The target is a STAS/SEC14 domain-containing protein from bacteria.

Target sequence: MPITSHIDKAKDLTIFKVTGVLSFDIALPVVKAFYDGDPTMHVLWDLTDTTDVQFTSEEVLSIVRFKPRYEGKRDLGKTAFVAQKDVLFGLSRMFEIQSGIEEAPYPIMVFRSLYEAHQWLDES

Starting nanobody, numbered sequentially along the chain: QVQLVESGGGLVQPGGSLRLSCAASGFTGRIVIMGWYRQAPGKQRELVARFSSRGNIDYADSVKGRFTISGDNAKNTVYLQMNSLKPEDTAVYYCNAYELEGGPNPDFDEYWGQGTQVTVSS

The predicted pose of the binder on its target:
């Protein structure tokens, strides 16, 4: 399974760790299951072992425009991505497409270290 | 109107085999994920096996080594070969699919079949 998850209930945080390639077909069922269940307020995508991020523009737009919406599931929740330099290009393209759409109701940040991401997730 | 049609369910003895199939029709976009879920009485629906158009395959731990998912890309059909069946595999098996519609307003939709009963009983 290229995506594993861990829930830290004390911090209201779900950590998705990705090994190998992060792509639409791998991510979509995981994201949908997260929102269909009891989503935590905060999310951390640990991409430190991710080798590539592969989404087409259509795939990114379909997620952002998703007909069943995730409204109210994570009000004021934070989403952090932790990635190495060689993966940042794929993330930049994904966020460029997303920025053409109204922002989600929660902040999204990219970090190069897990330590910095956890510091940000713990801030008020 | 997208339709997912399951077939191949039935009654089988423990240790036996069944092959389920699911055919998708009526879609206007591209089917990107197809798979099987199951629901036993009084239990939550759970993933059994899932196959993507990129060739990724995912199995529940409880069926690894006994079940095999495969696809026929030309027919938009997915199969589930179920070997070494156990009474615990008794459930309604549901086909599931995700469709991606391209074009100026890309979107995706999820579809479910009506289910096919699998009963493993001695």
């Amino acid at each position: 399974m290229p995506i594993t998850s861990h829930i830290d209930k004390a911090k209201d945080l779900t950590i998705f760790k990705v090994t190998g390639v992060l792509s639409f077909d791998i991510a979509l069922p995981v994201v949908k299951a997260f929102y269909d269940g009891d989503p935590t307020m905060h999310v951390l995508w640990d991409l430190t072992d991710t080798t590539d991020v592969q989404f087409t523009s259509e795939e990114v737009l379909s997620i952002v425009r998703f007909k069943p919406r995730y409204e109210g599931k994570r009000d004021l929740g934070k989403t952090a991505f932790v990635a190495q330099k060689d993966v940042l290009f794929g993330l930049s393209r994904m966020f460029e497409i997303q920025s053409g759409i109204e922002e989600a109701p929660y902040p999204i940040m990219v970090f190069r270290s897990l330590y910095e991401a956890h510091q940000w997730l713990d801030e008020s | 109107q997208v339709q997912l049609v399951e077939s191949g369910g039935g009654l089988v003895q423990p240790g036996g085999s069944l092959r389920l199939s699911c055919a998708a029709s009526g879609f206007t976009g591209r089917i990107v994920i197809m798979g099987w879920y199951r629901q036993a009485p009084g239990k939550q629906r759970e993933l059994v096996a899932r196959f993507s158009s990129r060739g990724n395959i995912d199995y529940a731990d409880s069926v690894k080594g006994r079940f095999t998912i495969s696809g026929d890309n030309a027919k938009n059909t997915v199969y589930l070969q179920m070997n070494s069946l156990k009474p615990e595999d008794t459930a309604v098996y549901y086909c599931n699919a995700y469709e991606l519609e391209g074009g100026p307003n890309p979107d995706f939709d999820e579809y479910w079949g009506q289910g096919t009963q699998v009963t493993v009983s001695s």

Every structure and binding change described here is a computational prediction, not an experimental observation.

## Mutant 1: Tyr98

Problem: Does changing the binder's Tyr98 to Glu sacrifice binding strength?

Solution: Yes, predicted strength drops. In the parent sequence, this CDR3 ring rests against the target's Leu28 and Lys32. Glutamate could in principle pair with the lysine, but the mutant has no reliable modelled pose. A charge is probably a poor substitute for a broad ring beside the leucine.

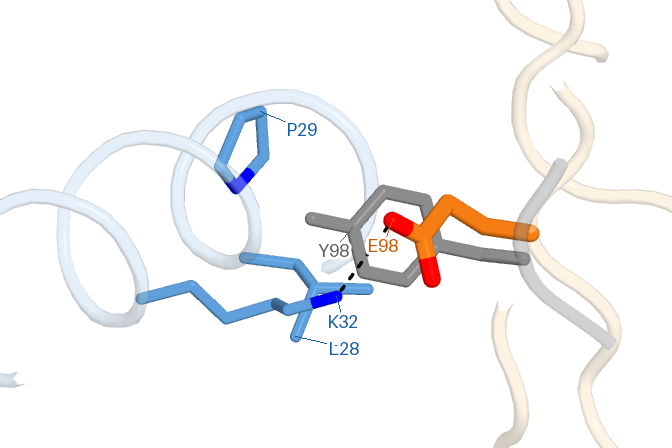
Tyr98 to Glu, with the old side chain in gray, the new one in orange, and target residues Leu28, Pro29 and Lys32 in blue. Each close-up shows one of several predicted models, with close polar atoms joined by dashes; the text goes by what most predictions agree on, which may be fewer bonds.

## Mutant 2: Ile33

Problem: Does Ile33 to Pro compromise the binder's recognition of the target?

Solution: Yes, predicted recognition suffers badly. Ile33, in CDR1, sits against the target's Asp25 and Pro29, and with proline the binder cannot be placed with confidence. Proline restricts the backbone and removes an amide hydrogen, so it may distort this stretch of chain.

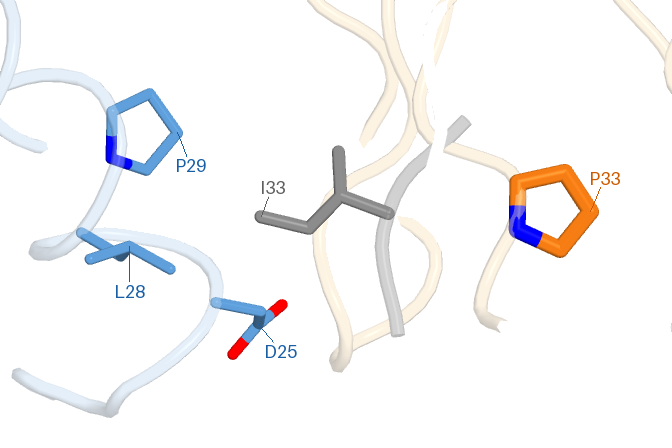
Ile33 to Pro, overlaid on the parent pose beside target residues Asp25, Leu28 and Pro29.

## Mutant 3: Tyr98 and Leu100

Problem: What's the likely effect of Tyr98 to Gln together with Leu100 to Ile in CDR3?

Solution: Likely a large loss in binding. In the parent sequence, Tyr98 covers the target's Leu28 and Lys32, while Leu100 only grazes the target's Phe24, Glu58, Glu59 and Ser62. No dependable pose emerges for the mutant. Losing the aromatic ring is a plausible cause, though either edit could contribute.

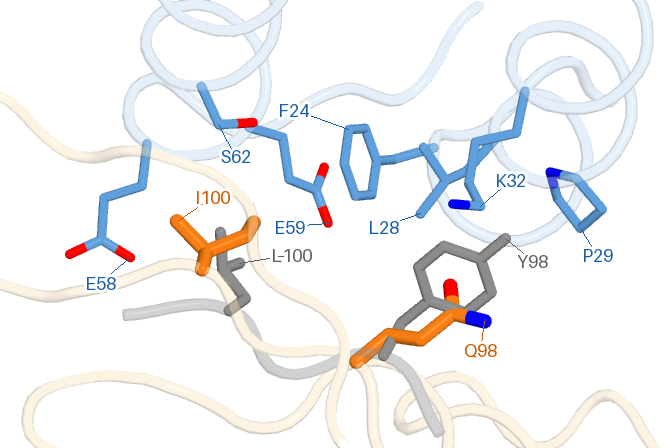
Tyr98 to Gln and Leu100 to Ile, with target residues including Phe24, Leu28, Lys32 and Ser62.

## Mutant 4: Arg50

Problem: Does the binder gain or lose affinity when Arg50 changes to Pro?

Solution: It is predicted to lose a great deal. Arg50, in CDR2, leans on the target's Pro29, and the mutant's placement is uncertain. This position normally lies in a nanobody beta strand, so proline may disturb the fold as well as the contact.

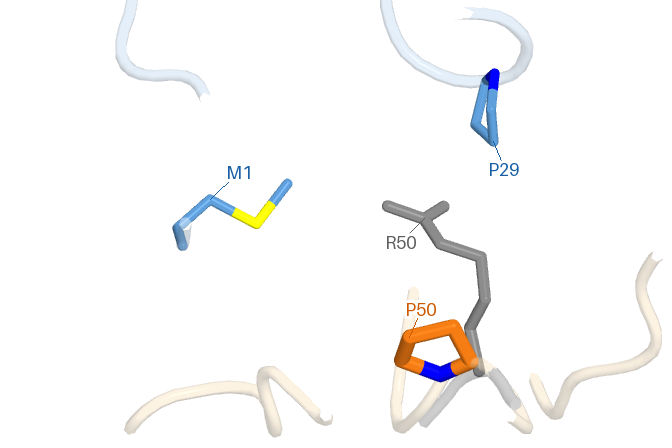
Arg50 to Pro, overlaid on the parent pose near target residues Met1 and Pro29.

## Mutant 5: Asp58 and Tyr98

Problem: Are the binder edits Asp58 to Glu and Tyr98 to Phe, taken together, affinity-enhancing, affinity-reducing or affinity-neutral?

Solution: Affinity-enhancing in the prediction, and both enter the parent sequence. Phe98 keeps tyrosine's contacts with the target's Leu28 and Lys32 and adds Pro29. The binder's Ile33 now reaches target Leu28 too. In CDR2, Asp58 lies against target Met1 before the edit, whereas the new glutamate hardly meets it.

A ring without its hydroxyl may settle more comfortably on this largely nonpolar helix face, but the gain can only be credited to the pair.

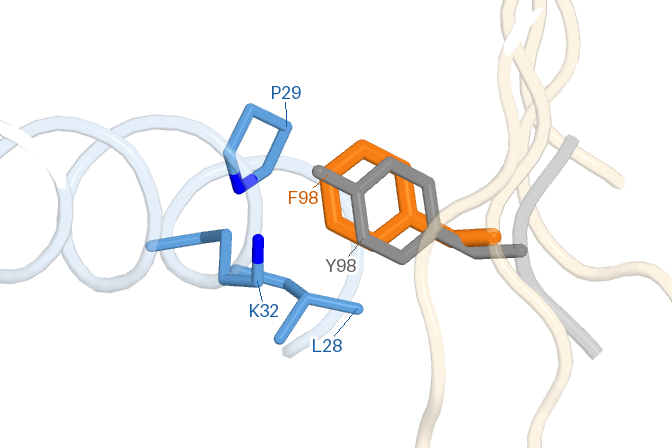
Tyr98 to Phe beside target residues Leu28, Pro29 and Lys32.

## Mutant 6: Ile33

Problem: Does trimming the binder's Ile33 to Val sacrifice binding strength?

Solution: No, predicted strength improves, and Val33 joins the parent sequence. Valine gives up isoleucine's contact with target Leu28 but stays against Asp25 and Pro29. Elsewhere, binder Arg30 gains a salt bridge to target Glu59, binder Val32 meets target Phe24, and binder Glu58 meets target Pro2. Valine keeps the branched, nonpolar shape with one carbon fewer, which may let the surrounding loops seat better.

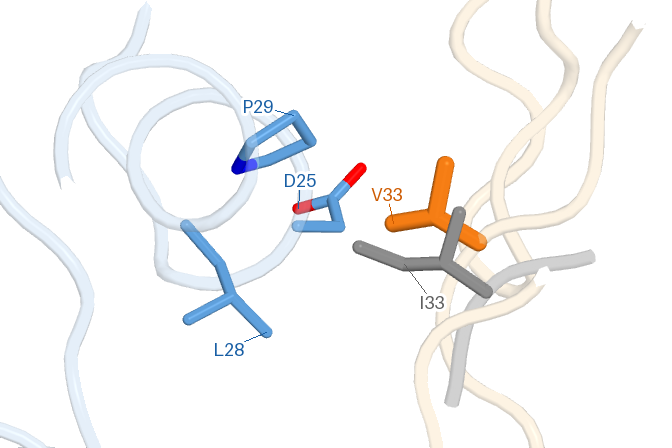
Ile33 to Val beside target residues Asp25, Leu28 and Pro29.

## Mutant 7: Pro106

Problem: Does Pro106 to Tyr in CDR3 compromise recognition of the target?

Solution: Yes, modelled recognition weakens. Tyrosine touches the same target residues as proline: Glu58, Leu61 and Ser62. However, the backbone of binder Gly103 loses its hydrogen bond to target Glu58, and binder Phe108 loses contact with target Ser62. Proline's rigidity probably holds the loop in a shape that serves its neighbours.

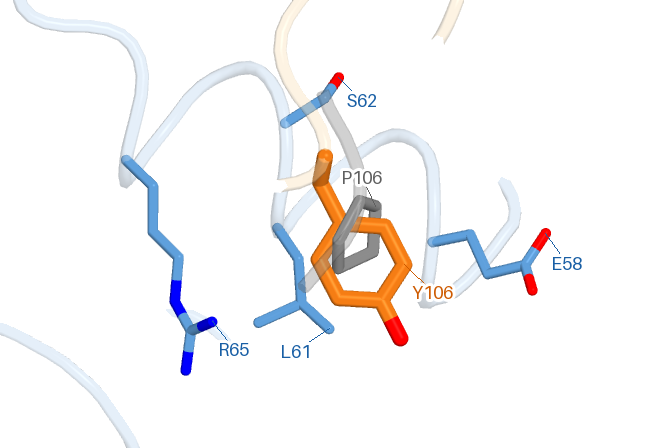
Pro106 to Tyr with target residues Glu58, Leu61, Ser62 and Arg65.

## Mutant 8: Asn56 and Phe108

Problem: What's the likely effect of changing the binder's Asn56 to Arg and Phe108 to Gly?

Solution: Likely a steep loss in binding. Asn56, in CDR2, hydrogen-bonds to target Asp25 and rests on Ile26. Phe108, in CDR3, spans the target's Leu28, Lys32, Ser62 and Phe66. Glycine removes that ring entirely, and arginine may be too long for asparagine's niche. With both edits present and no trustworthy pose, their effects cannot be separated.

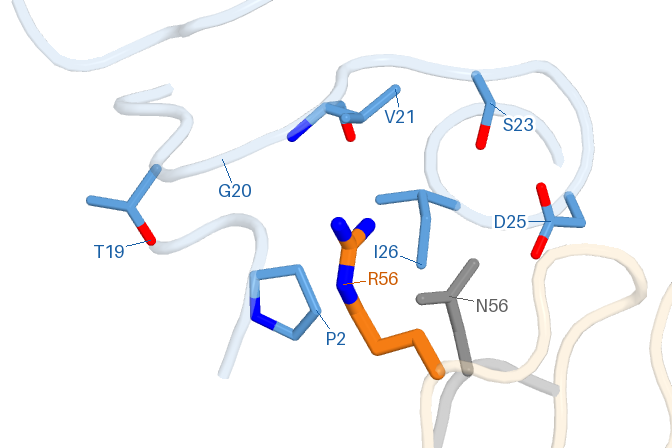
Asn56 to Arg, overlaid on the parent pose among target residues including Ser23, Asp25 and Ile26.

## Mutant 9: Arg50

Problem: Does the Arg50 to Gly binder gain or lose affinity compared with the parent sequence?

Solution: It loses predicted affinity. Arginine reaches the target's Pro29, while glycine makes no lasting contact. The parent shows no salt bridge here, which suggests that arginine is useful for the packing surface of its long side chain.

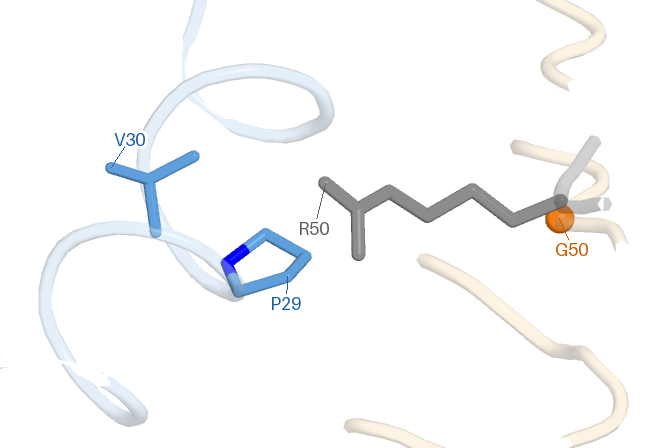
Arg50 to Gly near target residues Pro29 and Val30.

## Mutant 10: Arg54

Problem: Is Arg54 to Phe in CDR2 affinity-enhancing, affinity-reducing or affinity-neutral?

Solution: It is predicted to be strongly affinity-reducing. Arg54 lies along the target's Ser23 and Asp25, forms salt bridges with its Asp25 and Glu59, and hydrogen-bonds to its Gln54 backbone. The mutant yields no convincing pose, so the cause is uncertain. A rigid, bulky ring may simply fit poorly in this polar spot.

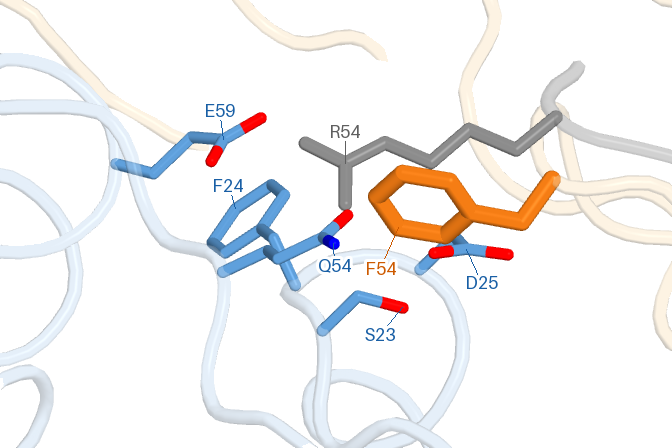
Arg54 to Phe, overlaid on the parent pose with target residues Ser23, Phe24, Asp25, Gln54 and Glu59.

## Mutant 11: Gly102 and Glu110

Problem: Do Gly102 to Asn and Glu110 to Asp, both in CDR3, sacrifice binding strength?

Solution: Yes, computed strength falls. Asp110 behaves like the glutamate, keeping the packing and salt bridge with target Lys32 and staying near the like-charged Asp36. Gly102 brushes target Glu58, but Asn102 has no stable contact, and the backbone of binder Gly103 loses its hydrogen bond to that glutamate. The loop may need glycine's flexibility, although neither edit is tested alone.

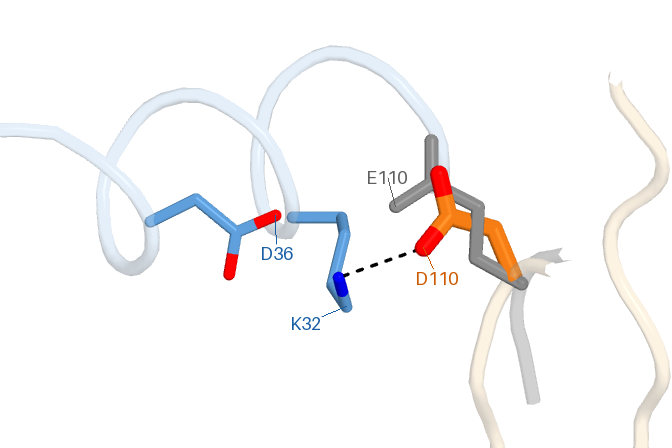
Glu110 to Asp beside target residues Lys32 and Asp36.

## Mutant 12: Arg54

Problem: Does changing the binder's Arg54 to Leu compromise recognition of the target?

Solution: No, predicted recognition is about the same, and the parent sequence keeps arginine. Leucine retains only the packing against target Asp25, with no salt bridges or hydrogen bond, and binder Val33 loses its own contact with that aspartate.

Arginine's polar network therefore seems worth less than it looks, perhaps because stripping water from charged groups offsets the benefit. This also points to shape, more than lost charge, as phenylalanine's problem.

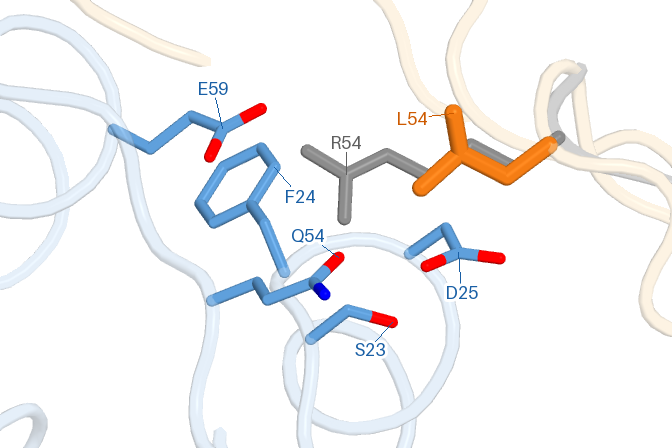
Arg54 to Leu with target residues Ser23, Phe24, Asp25, Gln54 and Glu59.

## Mutant 13: Phe98

Problem: What's the likely effect of Phe98 to Leu in the binder?

Solution: Likely a loss in binding. Leucine still touches the target's Leu28, Pro29 and Lys32. Further away, binder Arg54 gains a hydrogen bond to target Gln54, and binder Glu58 parts from target Pro2. These contacts do not clearly explain the loss, though a flat ring may cover the helix more snugly.

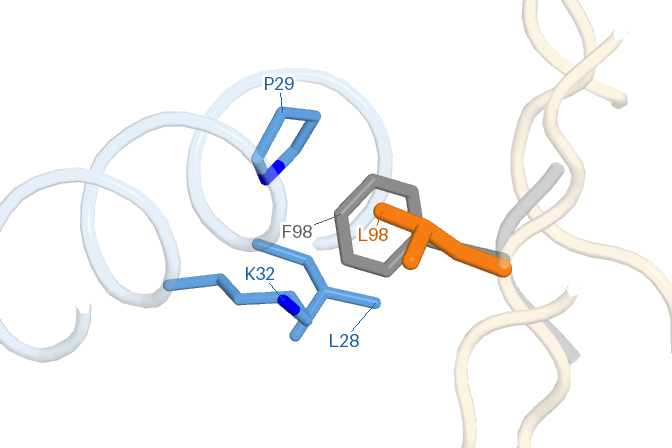
Phe98 to Leu beside target residues Leu28, Pro29 and Lys32.

## Mutant 14: Ser52 and Glu58

Problem: Does the binder gain or lose affinity with Ser52 to Asp and Glu58 to Leu in CDR2?

Solution: Predicted affinity falls sharply. In the parent sequence, Ser52 hydrogen-bonds to target Asp25, and binder Glu58 rests on target Pro2. The mutant cannot be positioned reliably. An aspartate at 52 would probably repel target Asp25, though the leucine may share the responsibility.

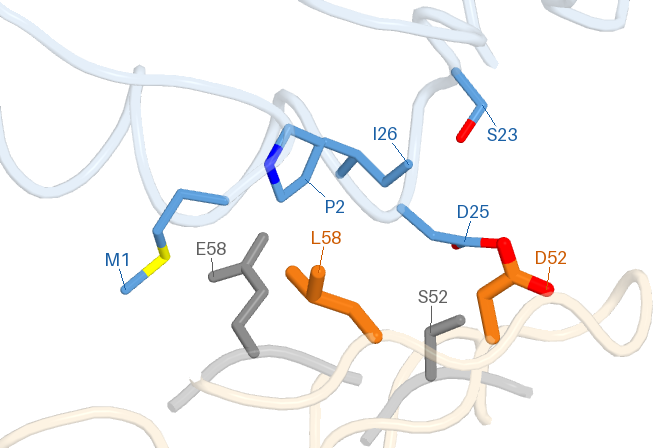
Binder edits Ser52 to Asp and Glu58 to Leu, with target residues Met1, Pro2, Ser23, Asp25 and Ile26.

## Mutant 15: Ser52 and Leu100

Problem: Do the binder edits Ser52 to Gly and Leu100 to Tyr enhance affinity, reduce it or leave it alone?

Solution: They greatly reduce modelled affinity. Glycine loses serine's hydrogen bond and scarcely reaches target Asp25. Tyr100 keeps leucine's contact with target Phe24 and adds packing and a hydrogen bond at Ser62.

CDR2 also rearranges its contacts. Its Arg54 loses target Ser23, the Asp25 salt bridge and the Gln54 backbone bond, and lies against Gln54 instead. Its Asn56 gains hydrogen bonds to target Ser23 and Gln54. A looser hold on Asp25 may outweigh these additions, but tyrosine's bulk could also be costly.

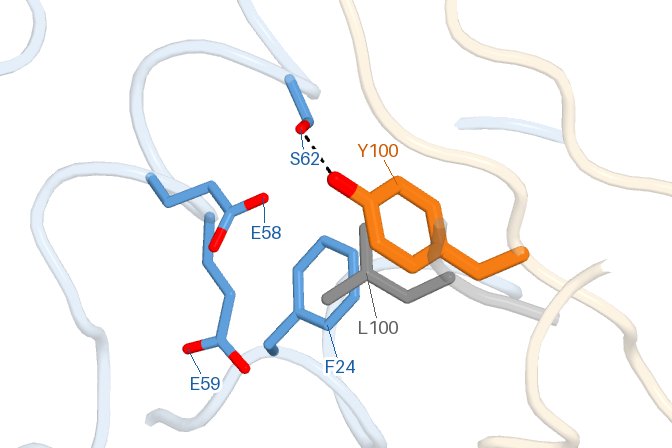
Leu100 to Tyr with target residues Phe24, Glu58, Glu59 and Ser62.

## Mutant 16: Arg54 and Phe98

Problem: Does changing the binder's Arg54 to Ser and Phe98 to Leu sacrifice binding strength?

Solution: Yes, binding is expected to weaken. Ser54 replaces arginine's wider network with side-chain and backbone hydrogen bonds to target Asp25, and Leu98 touches the same residues as the ring. Binder Val33 loses its packing on Asp25 and binder Asn56 its hydrogen bond there. Asn56 also takes over target Pro2 from binder Glu58. Since Phe98 to Leu is unfavorable alone, serine need not be the cause.

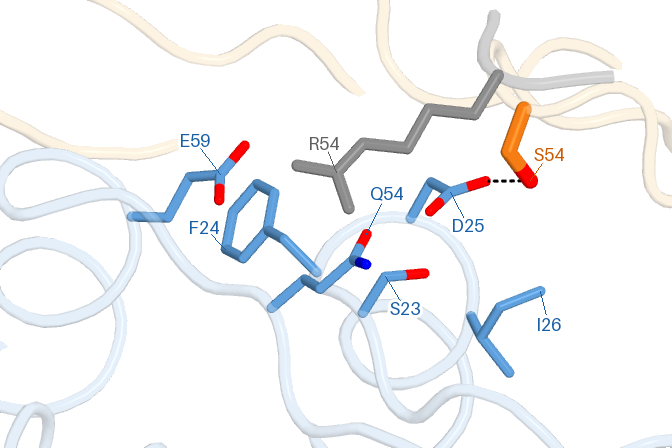
Arg54 to Ser with target residues including Ser23, Asp25, Gln54 and Glu59.

## Mutant 17: Arg50

Problem: Does Arg50 to Leu compromise the binder's recognition of the target?

Solution: Yes, predicted recognition declines. Leucine fails to maintain arginine's contact with target Pro29. Binder Val33 also slips off target Asp25, and binder Arg54 off target Ser23. Alongside the glycine and proline mutants, this suggests that position 50 needs reach, which hydrophobicity cannot replace.

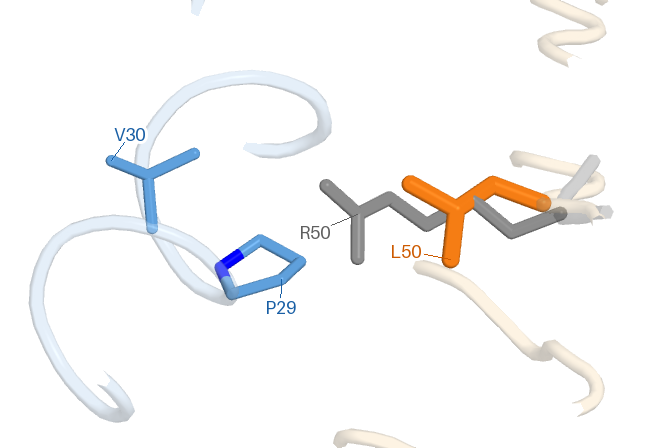
Arg50 to Leu near target residues Pro29 and Val30.

## What the predictions favor

The best design is mutant 6, carrying Ile33 to Val, Asp58 to Glu and Tyr98 to Phe. It is predicted to bind far better than the starting nanobody, with moderate confidence in the modelled interface.

Final sequence: QVQLVESGGGLVQPGGSLRLSCAASGFTGRIVVMGWYRQAPGKQRELVARFSSRGNIEYADSVKGRFTISGDNAKNTVYLQMNSLKPEDTAVYYCNAFELEGGPNPDFDEYWGQGTQVTVSS

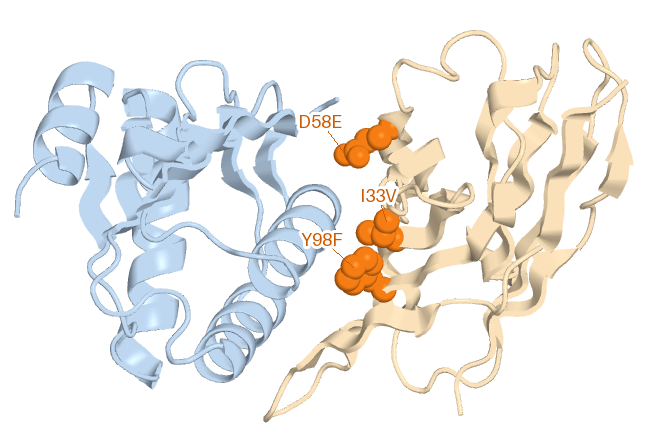
The final complex, with the target in pale blue, the binder in pale orange, and side chains that differ from the start as orange spheres.

On the target helix bearing Leu28, Pro29 and Lys32, the predictions favor closely fitted packing: an aromatic Phe at binder position 98, a compact Val at 33 and a long Arg at 50. Binder Phe108 bridges to the helix bearing target Ser62 and Phe66, and binder Glu110 pairs with target Lys32, though neither is edited in isolation.

Around target Asp25, the favored design keeps small hydrogen-bond donors, the binder's Ser52 and Asn56, again on evidence from paired edits. Binder position 54 accepts Arg or Leu about equally. In CDR3, Pro106 and possibly Gly102 appear to preserve the loop shape that lets the Gly103 backbone bond to target Glu58.

In the binder, the predictions argue against proline at 33 or 50, shorter side chains at 50, Phe at 54, Tyr at 106 and loss of the ring at 98. More tentatively, they discourage an acid or glycine at 52 and removal of the ring at 108.